Scientist: The target is small ribosomal subunit protein uS17, and the binder is a minibinder of 71 residues.

Target sequence: MSQRGNRKTQVGVVVSDKMDKTVVVRVSHLVKHPVYNKYIKRSVKYKAHDTDNSCKTGDRVLIVETRPLSKDKRWKVRQIIDRVE

Starting design: DVEYNVRILMNDPNFRAFAREQGLSDLESRRLLRVSIRRMLADEEDDDGEDFMDYLRRIYRKIKAGEISAQ

Backbone model:
């Protein structure tokens, strides 16, 4: 069965660039706590494919959901939005 | 998205109470929120689950101490 919907995109910050062609990206957002009615920071780390090894820790990147490239890598860097330097 | 989160928080009663307490204009409030959200999104530390208003108060304190810019 082919893909049934749009691929998800996320914006996050590269927190590790030490792996070959792979970066770890932290995606943070505010979540309204349903019980306490206050906003909290929530973050998730994703492994994303960096084909050119072009991302550096601190860069802000757009990642897109893709077919699993490995056991834990289901995202690909689509664009570097802001470089740390 | 920074501006999306700024728009949400400008309407949050907890933030509005803080802004009134500190005497912040809407312009000053948006600047503070942008700085705080931008730093939160760029933060390399894993501090998941922190109350945003506690974080915001820390950022505001640092701005007043001259440790970071509100610009």
């Amino acid at each position: 069965m082919s893909q049934r919907g749009n691929r998800k995109t996320q914006v996050g910050v590269v927190v590790s660039d030490k792996m070959d062609k792979t970066v770890v990206v932290r995606v943070s957002h505010l979540v309204k706590h349903p019980v306490y009615n206050k906003y909290i920071k929530r973050s998730v780390k994703y492994k994303a494919h960096d084909t050119d090894n072009s991302c550096k820790t601190g860069d802000r990147v757009l990642i897109v959901e893709t077919r699993p490239l490995s056991k834990d890598k289901r995202w690909k860097v689509r664009q570097i939005i802001d470089r740390v330097e | 998205d920074v501006e999306y989160n700024v728009r949400i928080l400008m309407n949050d009663p907890n933030f509005r109470a803080f802004a009134r307490e500190q005497g912040l204009s809407d312009l000053e409030s948006r600047r503070l929120l942008r700085v705080s959200i931008r730093r939160m999104l760029a933060d390399e530390e894993d501090d998941d689950g922190e109350d945003f208003m506690d974080y915001l108060r820390r950022i505001y304190r640092k701005i007043k101490a001259g440790e970071i810019s509100a610009q």

Which part of the target matters here?

Colleague: The site lies mostly on beta strands, with a stretch of loop, and mixes hydrophobic side chains with basic ones. All the structures and effects on binding are computational predictions, not measurements.

Scientist: What does A42F do, in the binder's third helix?

Colleague: It is predicted to strengthen binding. The starting design has no reliable placement on the target, whereas Phe42 now rests against target Val11, Val13 and Arg60. Its ring probably covers a nonpolar patch that alanine is too small to reach. This candidate becomes the best design so far.

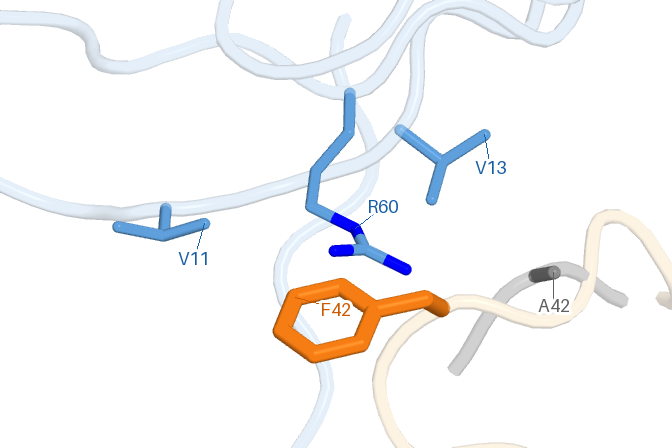
A42F with target Val11, Val13 and Arg60, showing the old side chain in gray, the new one in orange and target residues in blue. Dashes in these pictures mark polar contacts in a single prediction; some don't hold up in repeat predictions, and the text doesn't count them.

Scientist: And adding E45D, in the following loop?

Colleague: Computed binding stays about level, so Glu45 remains. It makes backbone hydrogen bonds with target Arg26 and Lys41, while aspartate keeps only the Lys41 bond. Binder Glu44 also loses its bond to target Arg26, but binder Met40 gains one to target Lys41, which may compensate.

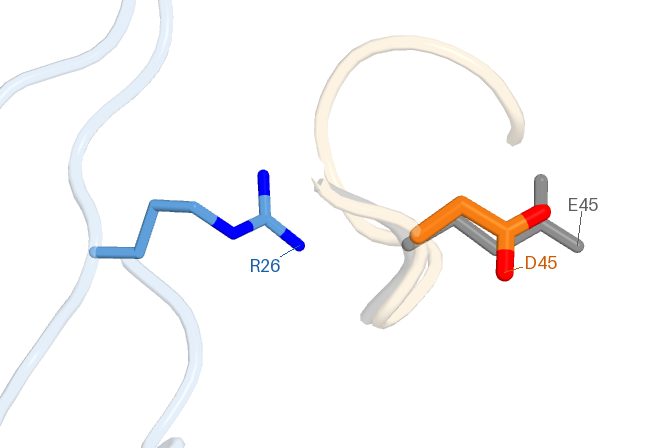
E45D beside target Arg26.

Scientist: What about L9Y, in the first helix?

Colleague: That candidate is expected to be a much weaker binder. Leu9 lies against target Tyr39, and with tyrosine in its place the binder has no dependable pose. The larger, more polar ring may not fit there, so leucine stays.

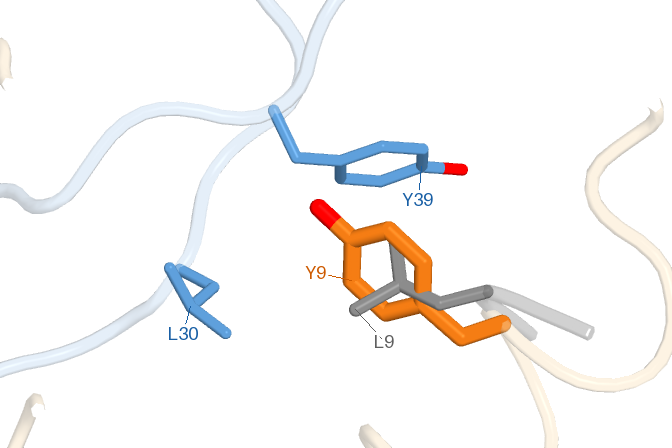
L9Y with target Leu30 and Tyr39.

Scientist: How does N5E/A17K/D26E/F42A fare?

Colleague: The modelled interface deteriorates sharply, and the binder's placement becomes uncertain. Beforehand, binder Asn5 touches target Leu30, while binder Ala17 and Asp26 make no consistent contact. Taking the Phe42 ring off the target's valines is a likely cause, though the mutations can't be separated here. None is kept.

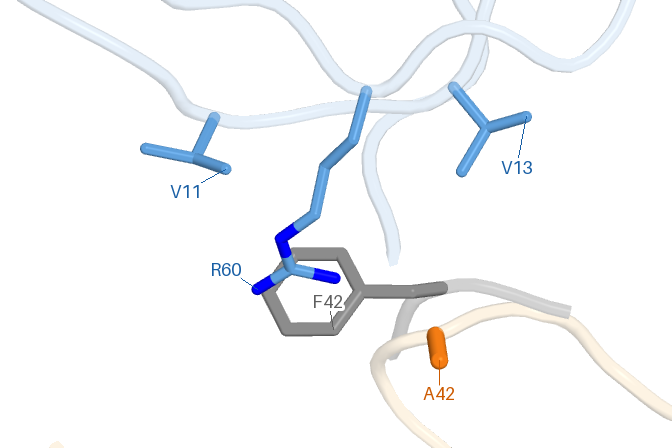
F42A with target Val11, Val13 and Arg60.

Scientist: What happens with F42L alone?

Colleague: Computed binding goes down, so Phe42 stays. Its packing against target Val11, Val13 and Arg60 gives way to an uncertain pose. Leucine is hydrophobic too, which suggests that this patch needs the broad, flat surface of a ring.

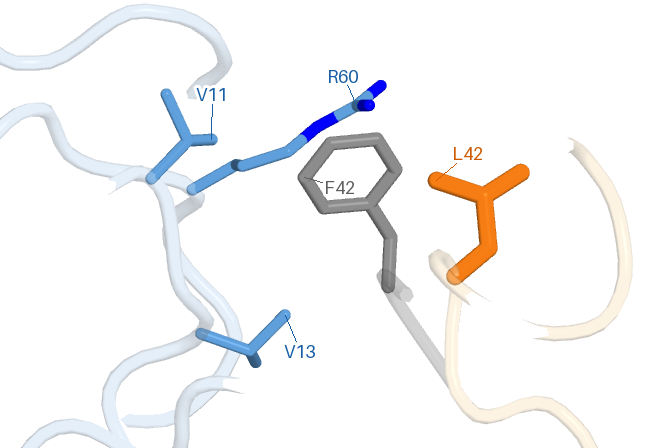
F42L with target Val11, Val13 and Arg60.

Scientist: And F42G/F52I?

Colleague: The pair is predicted to weaken binding, with no clear docking position, and is dropped. Glycine removes the side chain at 42 and may loosen the helix. Phe52, in the binder's fourth helix, normally sits against target Leu30 and Tyr39 and bonds to the latter backbone to backbone. Losing either ring could be responsible.

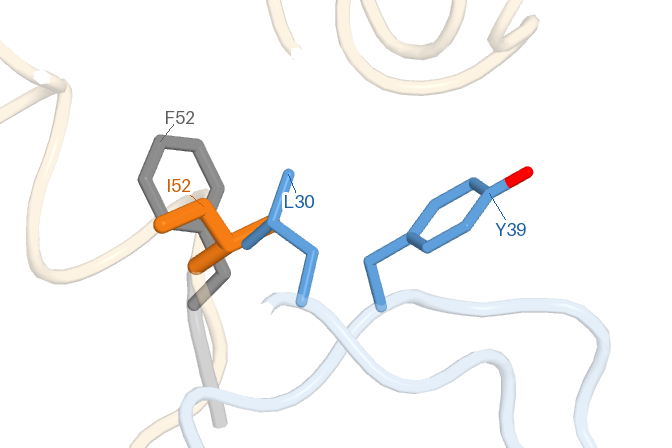
F52I with target Leu30 and Tyr39.

Scientist: What does D47E do in the loop?

Colleague: It makes little difference to predicted binding, and Asp47 is retained. Aspartate forms a salt bridge with target Lys41, which the longer glutamate only grazes. Nearby loop contacts with target Gly58 and Arg26 also disappear, so these interactions seem dispensable.

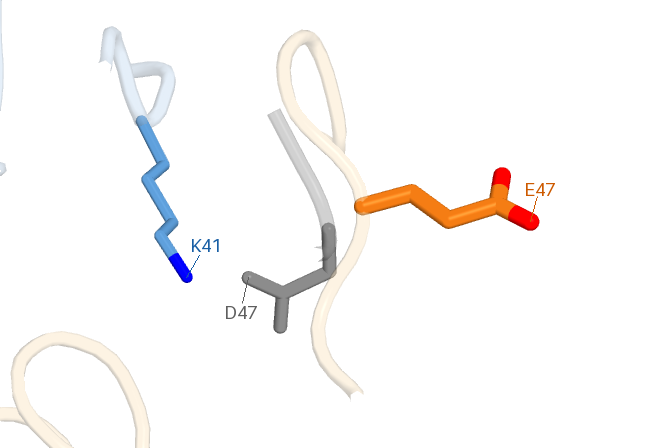
D47E beside target Lys41.

Scientist: How about D43F, just after the third helix?

Colleague: The modelled interface is about as good as before. Asp43 has a backbone hydrogen bond with target Arg26, whereas phenylalanine finds no lasting partner, and neighbouring loop contacts with target Gly58 and Lys41 lapse. A ring apparently adds nothing without a surface to cover. Asp43 stays.

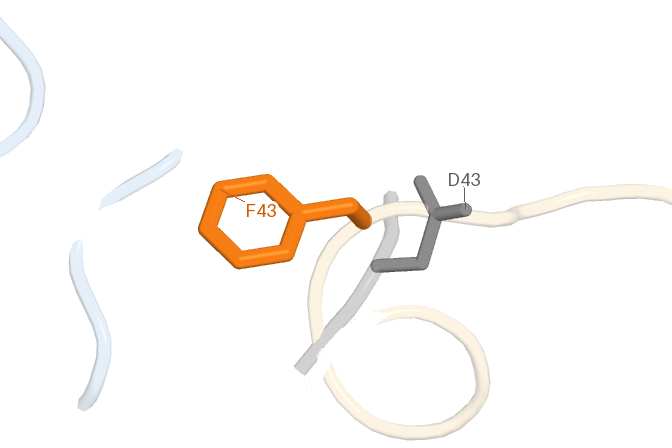
D43F, with no target residue near enough to draw.

Scientist: What comes of I8F/N14E/E44Q/F52I?

Colleague: Computed binding falls steeply, and no trustworthy pose remains. In the best design so far, binder Ile8 and Phe52 both lean on target Tyr39. Binder Asn14 brushes target Asn37 and Lys38, and binder Glu44 hydrogen-bonds with target Arg26 and Gly58. Reshaping the packing around that tyrosine may be the trouble, but no mutation is isolated. All are discarded.

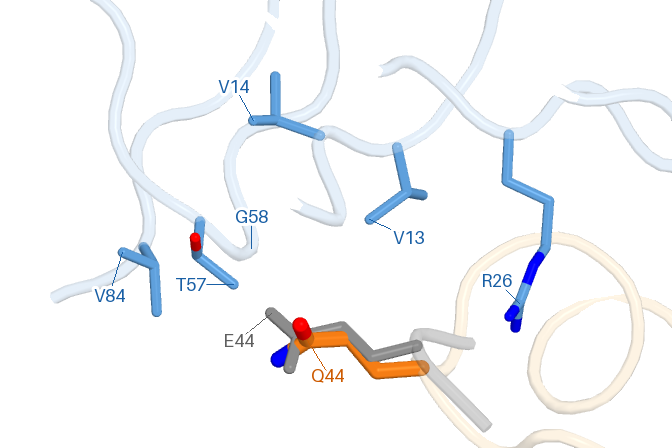
E44Q with target residues including Val13, Arg26 and Gly58.

Scientist: And M40H/F52W?

Colleague: This is expected to be a weaker binder, and it is set aside. Binder Met40, in the third helix, packs against target Leu30 and Lys41, and binder Phe52 shares that leucine. The candidate has no settled pose. Histidine may be too polar, tryptophan too bulky, or both.

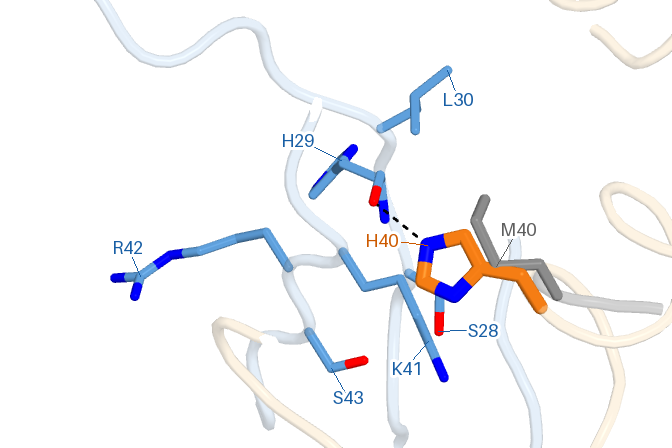
M40H with target residues including Leu30 and Lys41.

Scientist: What about reversing a charge with D47K?

Colleague: Predicted binding is essentially unchanged, so Asp47 stays. Its salt bridge with target Lys41 goes, and the new lysine makes no regular contact. The loop seems to adapt: it loses some backbone hydrogen bonds, but binder Glu44 gains a salt bridge with target Arg26 and binder Asp46 settles against target Lys41.

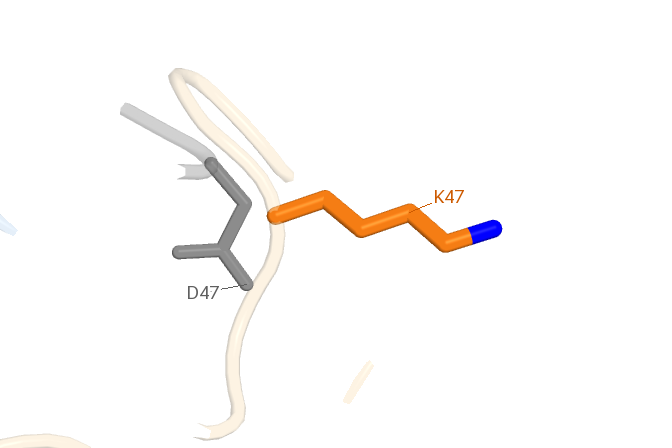
D47K with the old binder laid onto the new pose and no target residue near enough to draw.

Scientist: What does E50M do, further along that loop?

Colleague: The modelled interface improves, making this the best design so far. Both glutamate and methionine bond backbone to backbone with target Lys41, so the direct contact doesn't explain the gain. The effect may be indirect: binder Ile37 now meets target Leu30 and binder Met40 gains a backbone bond with target Lys41, although binder Asp48 loses its bond to target Ser43.

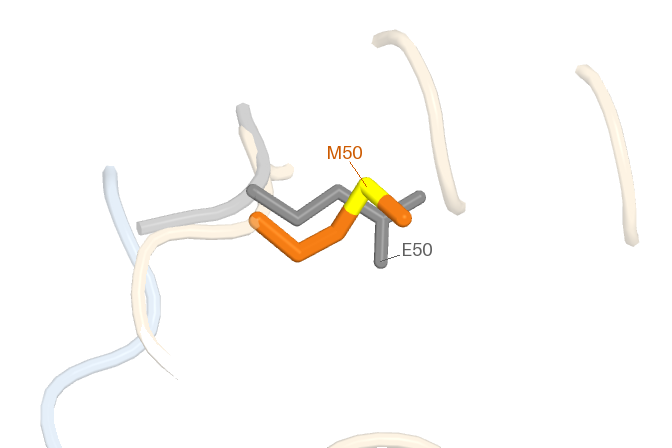
E50M, with no target residue close enough to show.

Scientist: And F52Y on that background?

Colleague: It is predicted to weaken binding, so Phe52 remains. Tyrosine preserves the packing with target Leu30 and Tyr39 and the backbone bond, but the binder's loop loses hydrogen bonds to target Arg26 and a salt bridge to target Lys45. The added hydroxyl may shift the binder, though the local contacts don't show why.

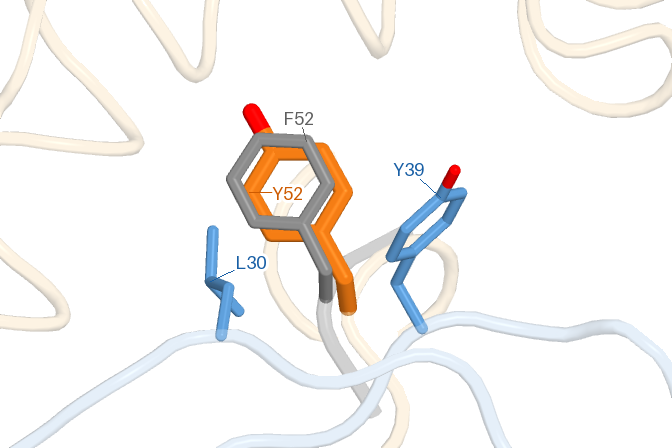
F52Y with target Leu30 and Tyr39.

Scientist: How does D12F/E44Q turn out?

Colleague: Computed binding goes up, and both mutations are carried forward. Asp12, in the loop after the binder's first helix, touches only target Tyr39, while Phe12 spreads across target Asn37, Lys38 and Tyr39. Binder Gln44 keeps the backbone bond with target Arg26 and still touches target Gly58, but no longer hydrogen-bonds to it. Elsewhere, a salt bridge to target Arg42 appears and one to target Lys38 goes. The ring's wider coverage is a plausible reason, but either mutation could contribute.

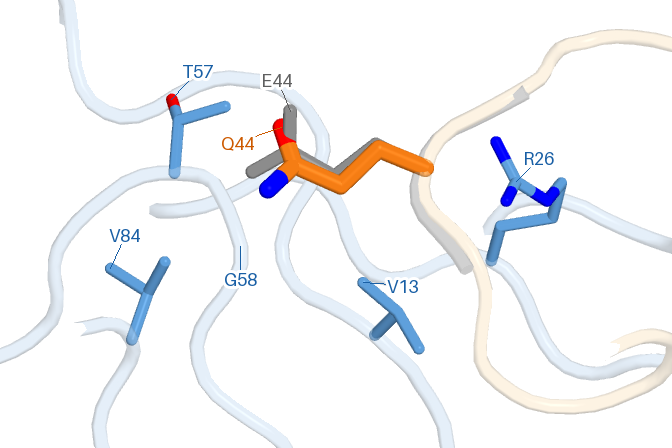
E44Q with target residues including Val13, Arg26 and Gly58.

Scientist: What about D1S/P13S/S36T/D46V?

Colleague: That candidate is expected to be a stronger binder and becomes the best design so far. Binder Ser13, in the second helix, hydrogen-bonds to target Asn37, where proline has no stable contact. Binder Val46 trades aspartate's salt bridge with target Lys45 for packing and a backbone bond with target Lys41. Binder Gln44 also comes to rest on target Val13. Binder positions 1 and 36 have no persistent contact before or after, so 13 and 46 are the likelier contributors, though neither is tested alone.

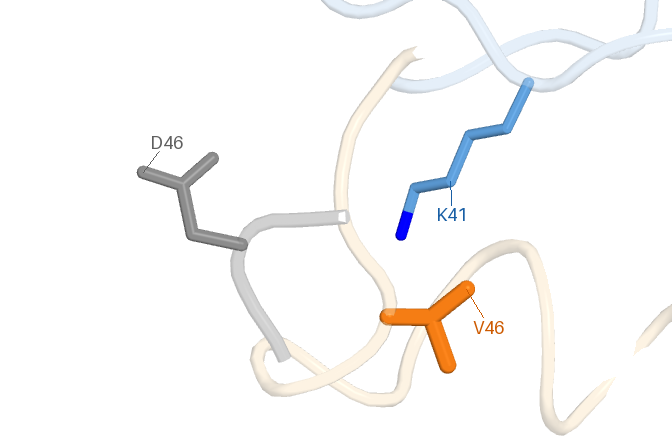
D46V beside target Lys41, with the old binder laid onto the new pose.

Scientist: What if F42A/Q44E restores two starting residues?

Colleague: Computed binding drops a long way, and neither is kept. Ala42 loses the ring's hold on target Val11, Val13 and Arg60, while Glu44 loses glutamine's contacts with target Val13 and Arg26. This part of the binder seems to let go. That fits the earlier evidence for Phe42, although Q44E may share the blame.

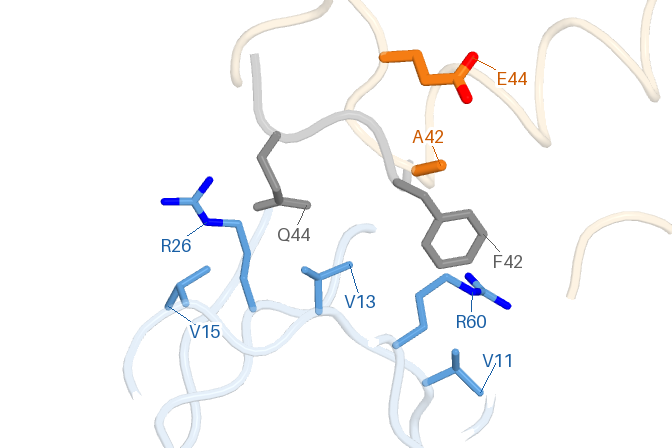
F42A/Q44E with target Val11, Val13, Val15, Arg26 and Arg60.

Scientist: What does M40F do?

Colleague: The modelled interface holds steady, so Met40 stays. Phenylalanine keeps methionine's contacts with target Leu30 and Lys41 and also reaches target Ile40. Binder Leu9 and Leu41 gain contact with target Leu30 as binder Ile37 loses it. The position seems to accept another large hydrophobic side chain without benefiting from the extra contact.

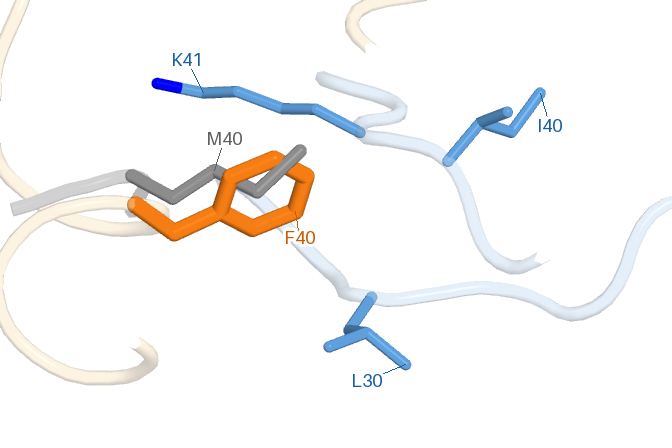
M40F with target Leu30, Ile40 and Lys41.

Scientist: And M40D/L41S?

Colleague: It is predicted to weaken binding greatly and is rejected. Binder Met40 covers target Leu30 and Lys41, and binder Leu41 lies against target Ser28 and His29. With short, polar replacements, the binder can't be placed reliably. Lost hydrophobic packing and a charge beside the target's leucine are plausible causes, but their shares are unknown.

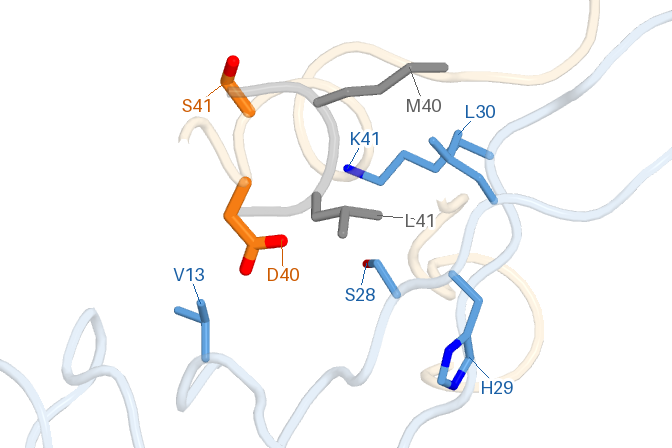
M40D/L41S laid onto the earlier design's pose, with target Val13, Ser28, His29, Leu30 and Lys41.

Scientist: Which design is best overall?

Colleague: The one carrying D1S/D12F/P13S/S36T/A42F/E44Q/D46V/E50M. It is expected to be a much stronger binder than the starting design, and its interface is predicted with confidence.

Final design: SVEYNVRILMNFSNFRAFAREQGLSDLESRRLLRVTIRRMLFDQEVDDGMDFMDYLRRIYRKIKAGEISAQ

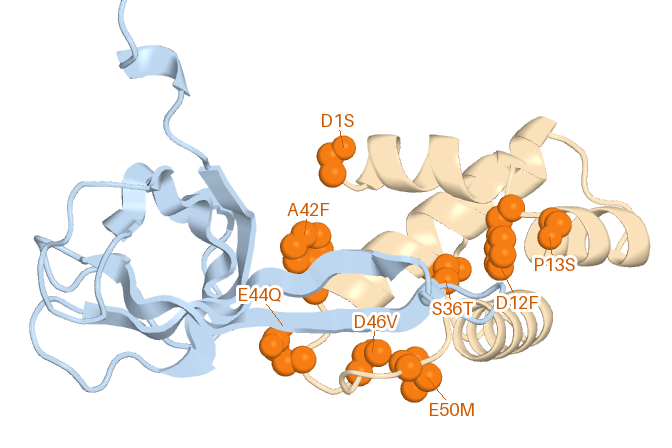
The whole final complex, with the target pale blue, the binder pale orange and the side chains that differ from the start as orange spheres.

Scientist: So what does this target want from a binder?

Colleague: The predictions favor well-fitted hydrophobic cover on two patches. Target Val11, Val13 and Arg60 suit phenylalanine at binder position 42, where alanine and leucine both do worse. Around target Leu30 and Tyr39, the favored binder residues are Leu9, Phe52 and either methionine or phenylalanine at 40, with Ile8, Ile37 and Leu41 packing alongside.

The binder's loop adds backbone hydrogen bonds with target Lys41, including those from Gly49 and Met50, and methionine is preferred to glutamate at 50. Binder Phe12 with Gln44, and Ser13 with Val46, are favored too, but only as parts of combined changes.

The predictions argue against tyrosine at binder positions 9 or 52, a smaller side chain at 42, and making 40 and 41 polar together. The substitutions at 43, 45 and 47 change little, even when a salt bridge is lost. Although this site is rich in basic residues, its modelled binding seems to depend more on hydrophobic fit than on charge pairing.